Side-chain changes in a minibinder against a Listeria FeS cluster biogenesis protein

How can a small helical protein cover exposed aromatic and aliphatic side chains while also satisfying the polar groups of the loops beside them? That is the problem posed by this site on an FeS cluster biogenesis domain-containing protein from Listeria. All structures and outcomes here come from computational predictions of the interface, not from measurements.

Target sequence: MYIRFTESAKNRLQALRSNLAGQLHLYYDTEGCSCENSGIFTLRLVEAKTAEDNEIDSNIGPVLIKRWTEIFLEEALIIDYDDTAKTMILKSDGQYYNRNLLLVTDKDEVISCPIS

Starting binder, 69 residues: QSEEELMERLFDRVLQYLRDNGLEKISAEEVRREVERLVRALFGYEGMSDEEKFDPIFHYLINYFRNRQ

Predicted complex (target, then binder):
Amino acid sequence: MYIRFTESAKNRLQALRSNLAGQLHLYYDTEGCSCENSGIFTLRLVEAKTAEDNEIDSNIGPVLIKRWTEIFLEEALIIDYDDTAKTMILKSDGQYYNRNLLLVTDKDEVISCPIS
Amino acid sequence: QSEEELMERLFDRVLQYLRDNGLEKISAEEVRREVERLVRALFGYEGMSDEEKFDPIFHYLINYFRNRQ
Repeated sequence: MYIRFTESAKNRLQALRSNLAGQLHLYYDTEGCSCENSGIFTLRLVEAKTAEDNEIDSNIGPVLIKRWTEIFLEEALIIDYDDTAKTMILKSDGQYYNRNLLLVTDKDEVISCPIS
Repeated sequence: QSEEELMERLFDRVLQYLRDNGLEKISAEEVRREVERLVRALFGYEGMSDEEKFDPIFHYLINYFRNRQ
């Protein structure tokens, strides 16, 4: 499994996290971030890898994932940025997994979206 | 068998969701194919009960079908 961050996505991610510490985790959210958006992937900053985590290779280094949630993802993933909508996107060649990919801190604080 | 029961429950619930939410163009055959694929994949992760497997797959599939527009 591999994630390609586009240049615009890399720039947006750097701007959002600025100097925040942590390792990127592609997190499958089953409880939702308040809305009806349960069962979607988000990006999180986490303190450390756990025994249940695997690493996904990417062009910006490893991204953590909880091992069992890999079943939902294709082998080749793209994280892109829509500059018009001001949103990050998680997709593959064949599907969109999340058109509003949020960055969330380890304390569940949304960095890129104040409401959803 | 619990795998087959999980497939049937997921198939019925996803179809019901699609019908209730105006996504009737998605065929029952496609729903069955996706349910079977995911249930078989998660079956290999033996550490989960049938109850624990239902919600993650259900929510993924309704989002998958909604996001295809």

The binder's second helix and the following loop lie against target W68, I71 and F72. Its third helix runs past target Y28 toward S38, G39, Q95 and Y97. Each variant is compared with the baseline, the best design so far, which is initially the starting binder.

1. P56→L is predicted to weaken binding severely. In the third helix, the proline rests against target T30 and W68 and makes a backbone hydrogen bond to target Y28. With leucine, the binder cannot be placed reliably, perhaps because the larger side chain lacks room. The baseline keeps proline.

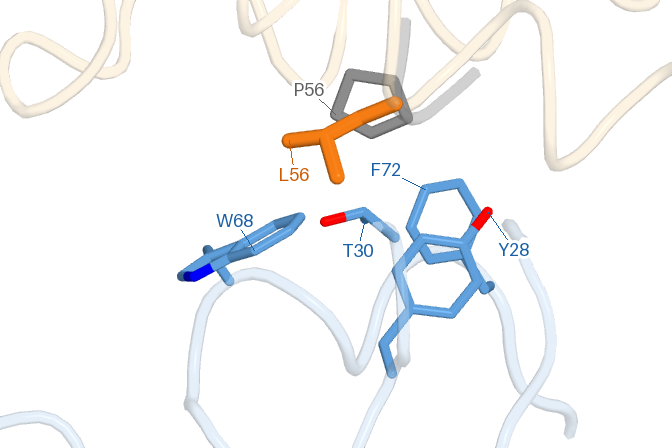
P56→L near target Y28, T30, W68 and F72, with the old side chain in gray, the new one in orange and target residues in blue. Each close-up shows one of several predicted models, with close polar atoms joined by dashes; the text goes by what most predictions agree on, which may be fewer bonds.

2. Y45→F with I57→W is predicted to impair binding greatly. Binder Y45, in the loop, touches target W68, while binder I57 touches target F72. Removing a hydroxyl and adding a bulky indole leaves no dependable model of the complex. Neither change can be blamed individually, and both are dropped.

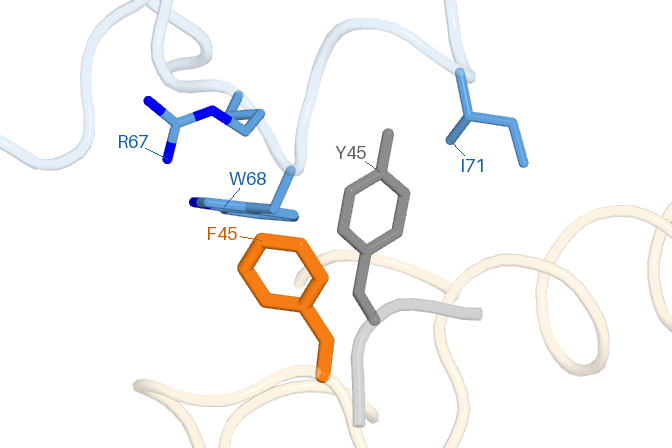
Y45→F beside target R67, W68 and I71.

3. M48→W is predicted to weaken binding. Either residue at this loop position meets target W68, but the variant loses the contact between binder I57 and target F72. The rigid ring may disturb nearby packing that flexible methionine allows, and M48 stays.

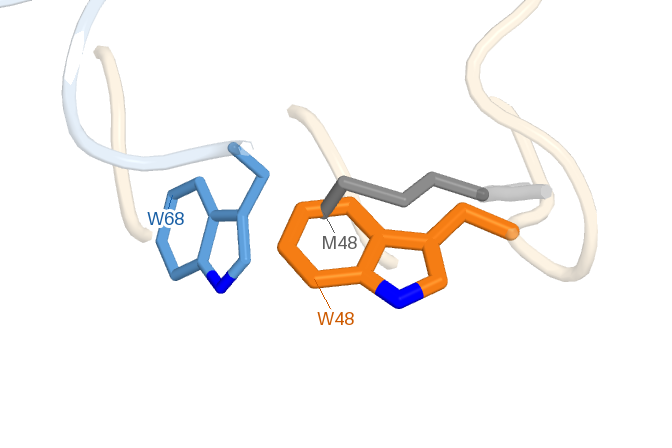
M48→W beside target W68.

4. For Y60→L, the prediction is much weaker binding. This third-helix tyrosine lies against target F72 and Y97 and forms hydrogen bonds with target Y28, Q95 and the F72 backbone. Leucine gives no trustworthy bound arrangement, suggesting that hydrophobicity alone cannot replace tyrosine. The change is discarded.

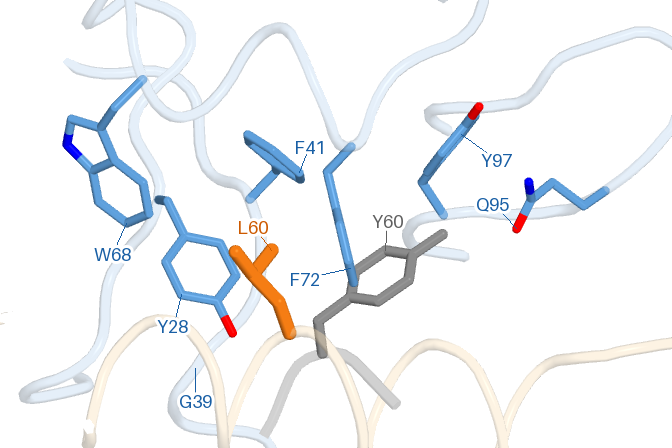
Y60→L among target Y28, F72, Q95 and Y97.

5. Together, Y45→I and P56→V are predicted to impair binding sharply. Isoleucine still touches target W68. Valine keeps the hydrogen bond to target Y28 and trades contact with target T30 for Y28 and F72, while binder I57 loses target F72. Branching close to the backbone may fit poorly at either position, and neither change is kept.

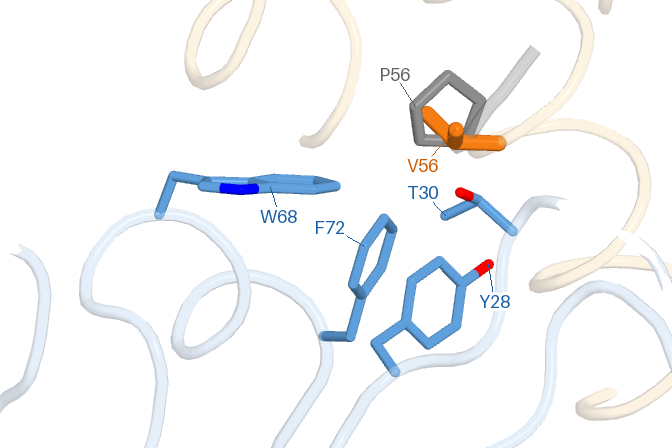
P56→V near target Y28, T30, W68 and F72.

6. Y60→V is predicted to weaken binding greatly. No reliable complex emerges, so the new contacts are unknown. Valine is probably too short to fill the tyrosine's place between target F72 and Y97, and the baseline stands.

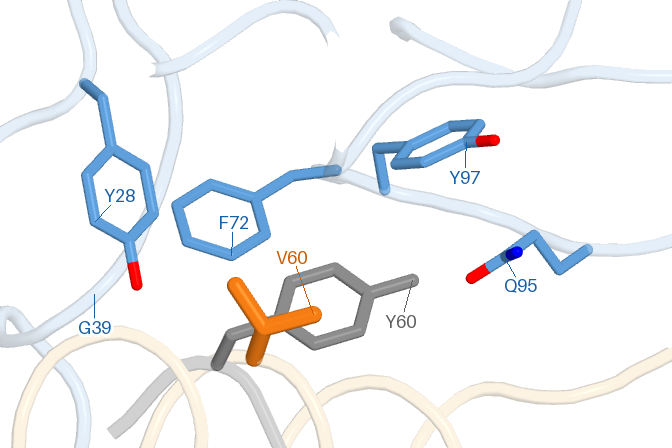
Y60→V among target Y28, F72, Q95 and Y97.

7. With Y45→M, binding is predicted to weaken. Methionine keeps target W68 and reaches target I71, and binder Y17 and I62 both pick up target C35. However, binder Y60 loses its hydrogen bond to the target F72 backbone. Extra contacts need not mean a better fit, and Y45 is retained.

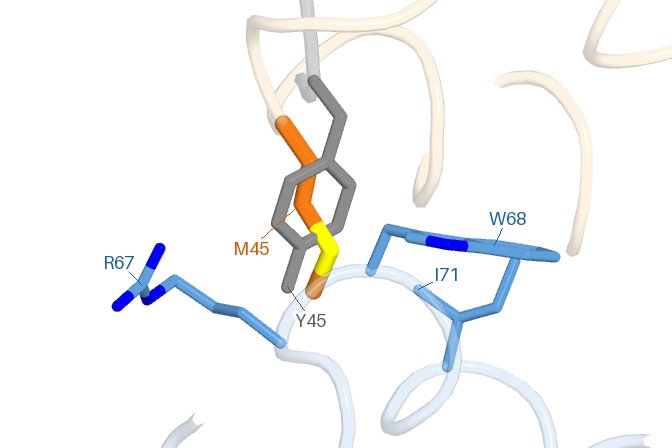
Y45→M beside target R67, W68 and I71.

8. N67→L is predicted to strengthen binding. Near the end of the third helix, asparagine only grazes target Y96, Y97 and R99, whereas leucine settles against all three. A nonpolar side chain plausibly suits the tyrosine rings and the arginine's hydrocarbon stem better than an amide does. This variant becomes the baseline.

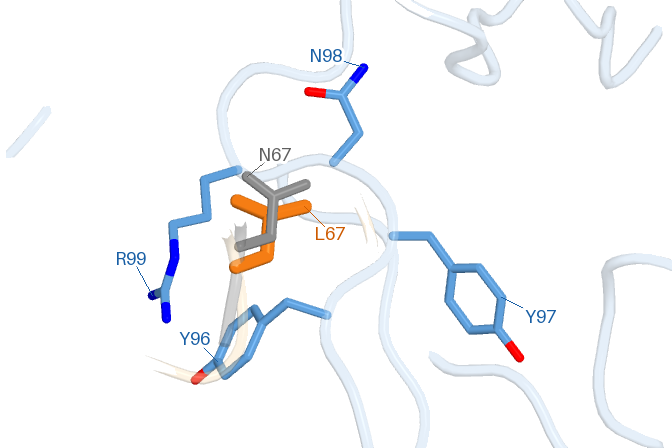
N67→L near target Y96, Y97, N98 and R99.

9. R68→N is predicted to improve binding. The binder's arginine has no consistent partner on the target. Asparagine contacts target Q95 and Y96 and hydrogen-bonds to the Y96 backbone, which apparently outweighs binder L67 losing its hold on target Y96. The baseline now carries L67 and N68.

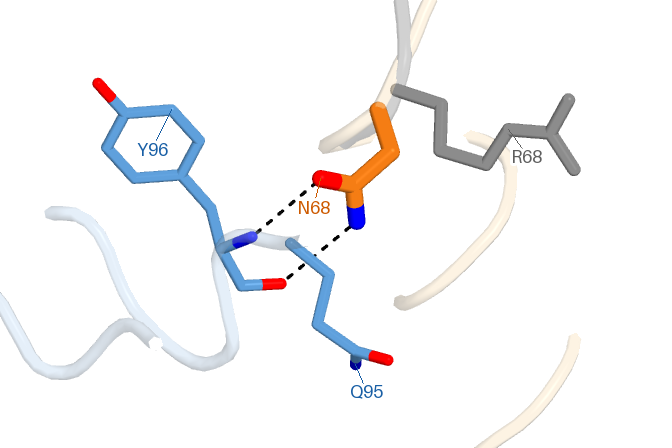
R68→N beside target Q95 and Y96.

10. A41→L leaves predicted binding essentially unchanged. Alanine in the second helix already touches target I71, and leucine finds no further partner. The extra bulk seems tolerated but unproductive, so alanine stays.

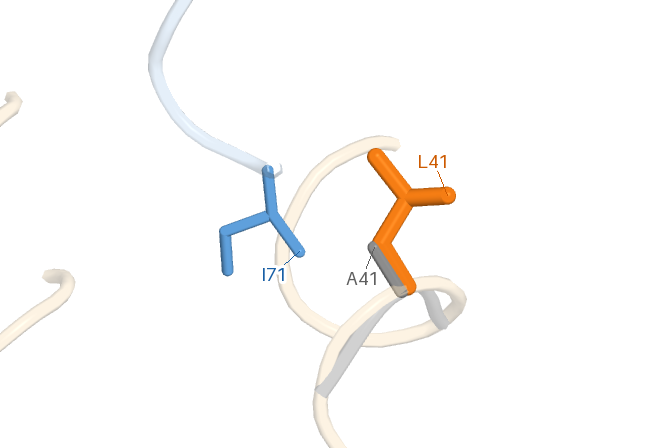
A41→L beside target I71.

11. Combining L38→W and L67→Y is predicted to impair binding severely. In the second helix, tryptophan adds target I71 to the leucine's contact with target F72. Tyrosine keeps target Y97 and R99 and adds N98, but binder Y60 loses its bond to the target F72 backbone. Either larger ring might push the interface out of alignment, and both leucines remain.

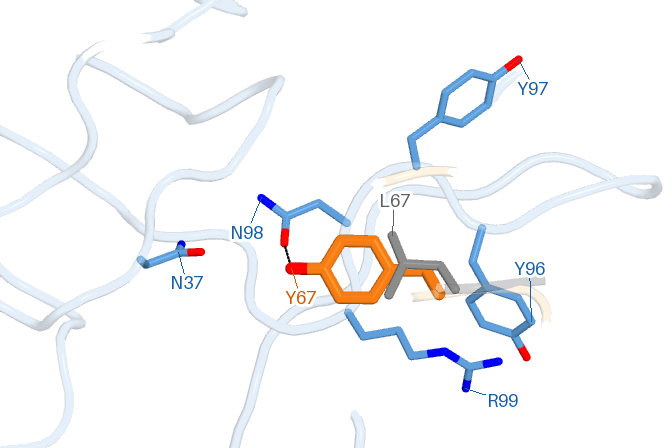
L67→Y near target Y96, Y97, N98 and R99.

12. N68→I is predicted to weaken binding substantially. Isoleucine makes no lasting contact, giving up the packing against target Q95 and Y96 and the hydrogen bond to the Y96 backbone. Since arginine also fails to engage here, a short polar side chain appears to matter. Binder N68 is kept.

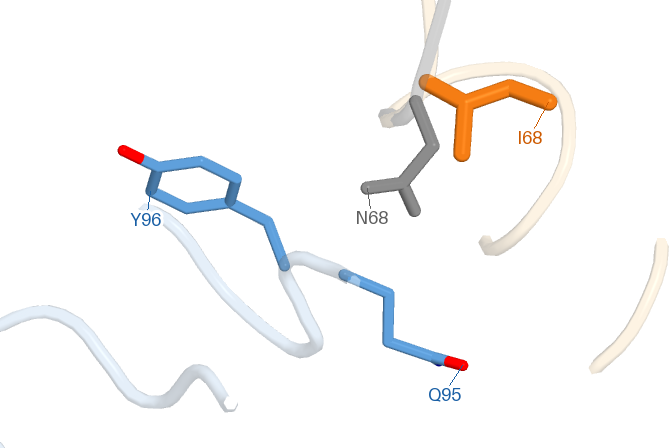
N68→I beside target Q95 and Y96.

13. Y60→V with N63→A is predicted to impair binding greatly. Valine touches target Y28 and F72 but loses Q95 and Y97, and alanine cannot make the asparagine's hydrogen bonds to the backbone of target S38 and G39. The binder shifts, its H59 moving from target S38 to I40 and its L67 meeting target N37. The cost of N63→A alone is unknown, and the pair is rejected.

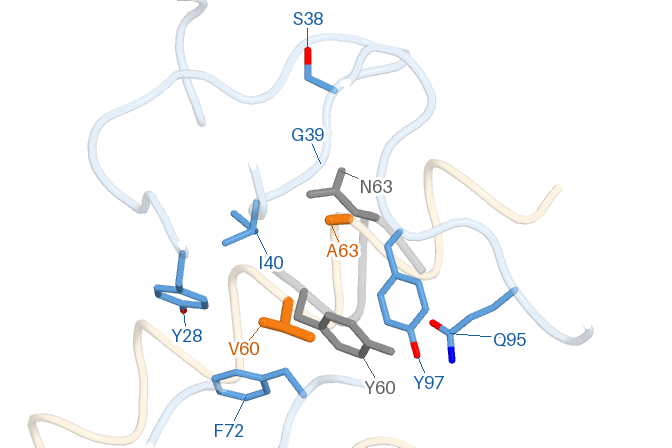
Y60→V and N63→A among target Y28, S38, G39, I40, F72, Q95 and Y97.

14. Y60→K brings a large predicted weakening of binding. Lysine reaches target Y28, F72 and Y97 but makes neither of the tyrosine's hydrogen bonds, to target Q95 and the F72 backbone. A flexible, charged chain is probably a poor substitute for a ring among these aromatics. The baseline is unchanged.

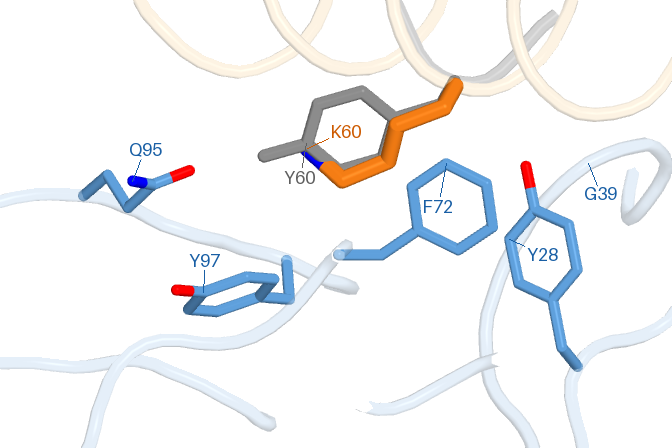
Y60→K among target Y28, F72, Q95 and Y97.

15. I57→S is predicted to impair binding strongly. In this baseline, isoleucine only brushes target F72, as does serine. The losses lie elsewhere: binder A41 leaves target I71, and binder Y60 loses its bond to the target F72 backbone. Isoleucine may support the helix packing that positions those residues, and it is retained.

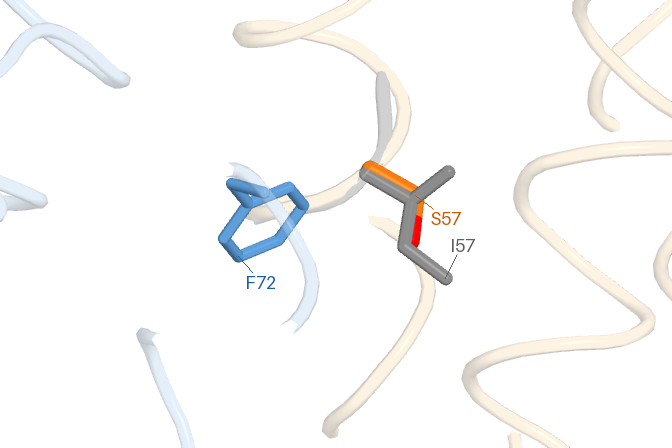
I57→S beside target F72.

16. Y60→V, now alone on the baseline containing L67 and N68, is predicted to weaken binding greatly. Valine contacts target Y28 and F72 and makes a backbone hydrogen bond to Y28, but falls short of target Q95 and Y97. The added contacts at the helix end apparently cannot compensate, and valine is dropped.

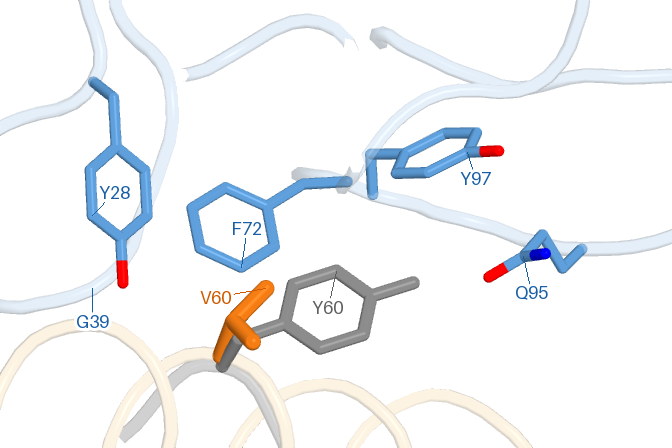
Y60→V near target Y28, G39, F72, Q95 and Y97.

17. P56→A with Y60→F is predicted to strengthen binding. Alanine preserves the proline's contacts with target Y28 and W68. Phenylalanine gives up the hydroxyl's hydrogen bonds but stays against target F72 and Y97, adding packing and a backbone hydrogen bond with target Y28. Elsewhere, binder R37 bonds to the target I71 backbone and binder Y64 to target Q95, while binder L67 regains target Y96 and loses its backbone bond to target R99. The ring at position 60 thus seems more important than its hydroxyl, although neither change can be credited alone. Both enter the baseline.

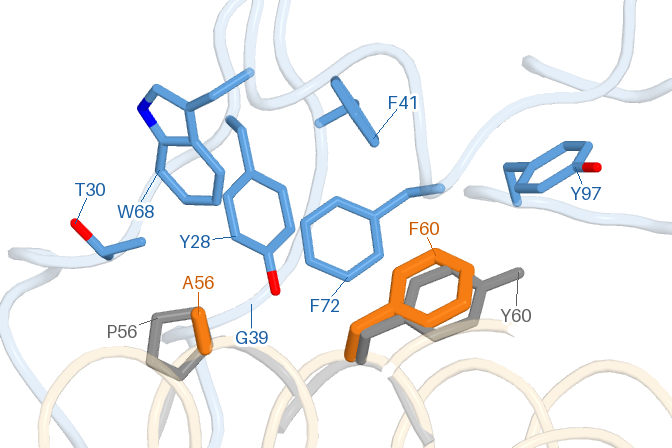
P56→A and Y60→F among target Y28, T30, W68, F72 and Y97.

The best design carries P56→A, Y60→F, N67→L and R68→N, and is predicted to bind much more strongly than the starting binder, with a confidently modelled interface.

Final sequence: QSEEELMERLFDRVLQYLRDNGLEKISAEEVRREVERLVRALFGYEGMSDEEKFDAIFHFLINYFRLNQ

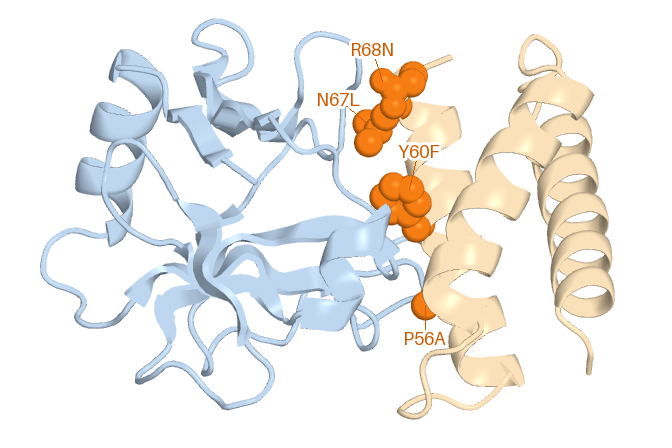
The whole final complex, with the target in pale blue, the binder in pale orange and the side chains that differ from the start as orange spheres.

The predictions favor a binder whose third helix places an aromatic ring at position 60 among target Y28, F72 and Y97, with a compact alanine or proline at 56 beside target W68. They favor leucine at 67 against target Y96, Y97 and R99, and asparagine at 68 to bond with the target Y96 backbone. Binder N63 similarly satisfies the backbone of target S38 and G39, though its contribution is not isolated. Around target W68, I71 and F72, they favor keeping the binder's L38, L42, Y45 and M48, with I57 in support and either alanine or leucine at 41.

The predictions disfavor leucine, valine or lysine at binder position 60, leucine at 56, serine at 57, isoleucine at 68, methionine at 45 and tryptophan at 48. Added bulk is no dependable route to stronger predicted binding here. The favored pattern is nonpolar side chains sized to the target's aromatic surfaces, with short amides facing its exposed backbone.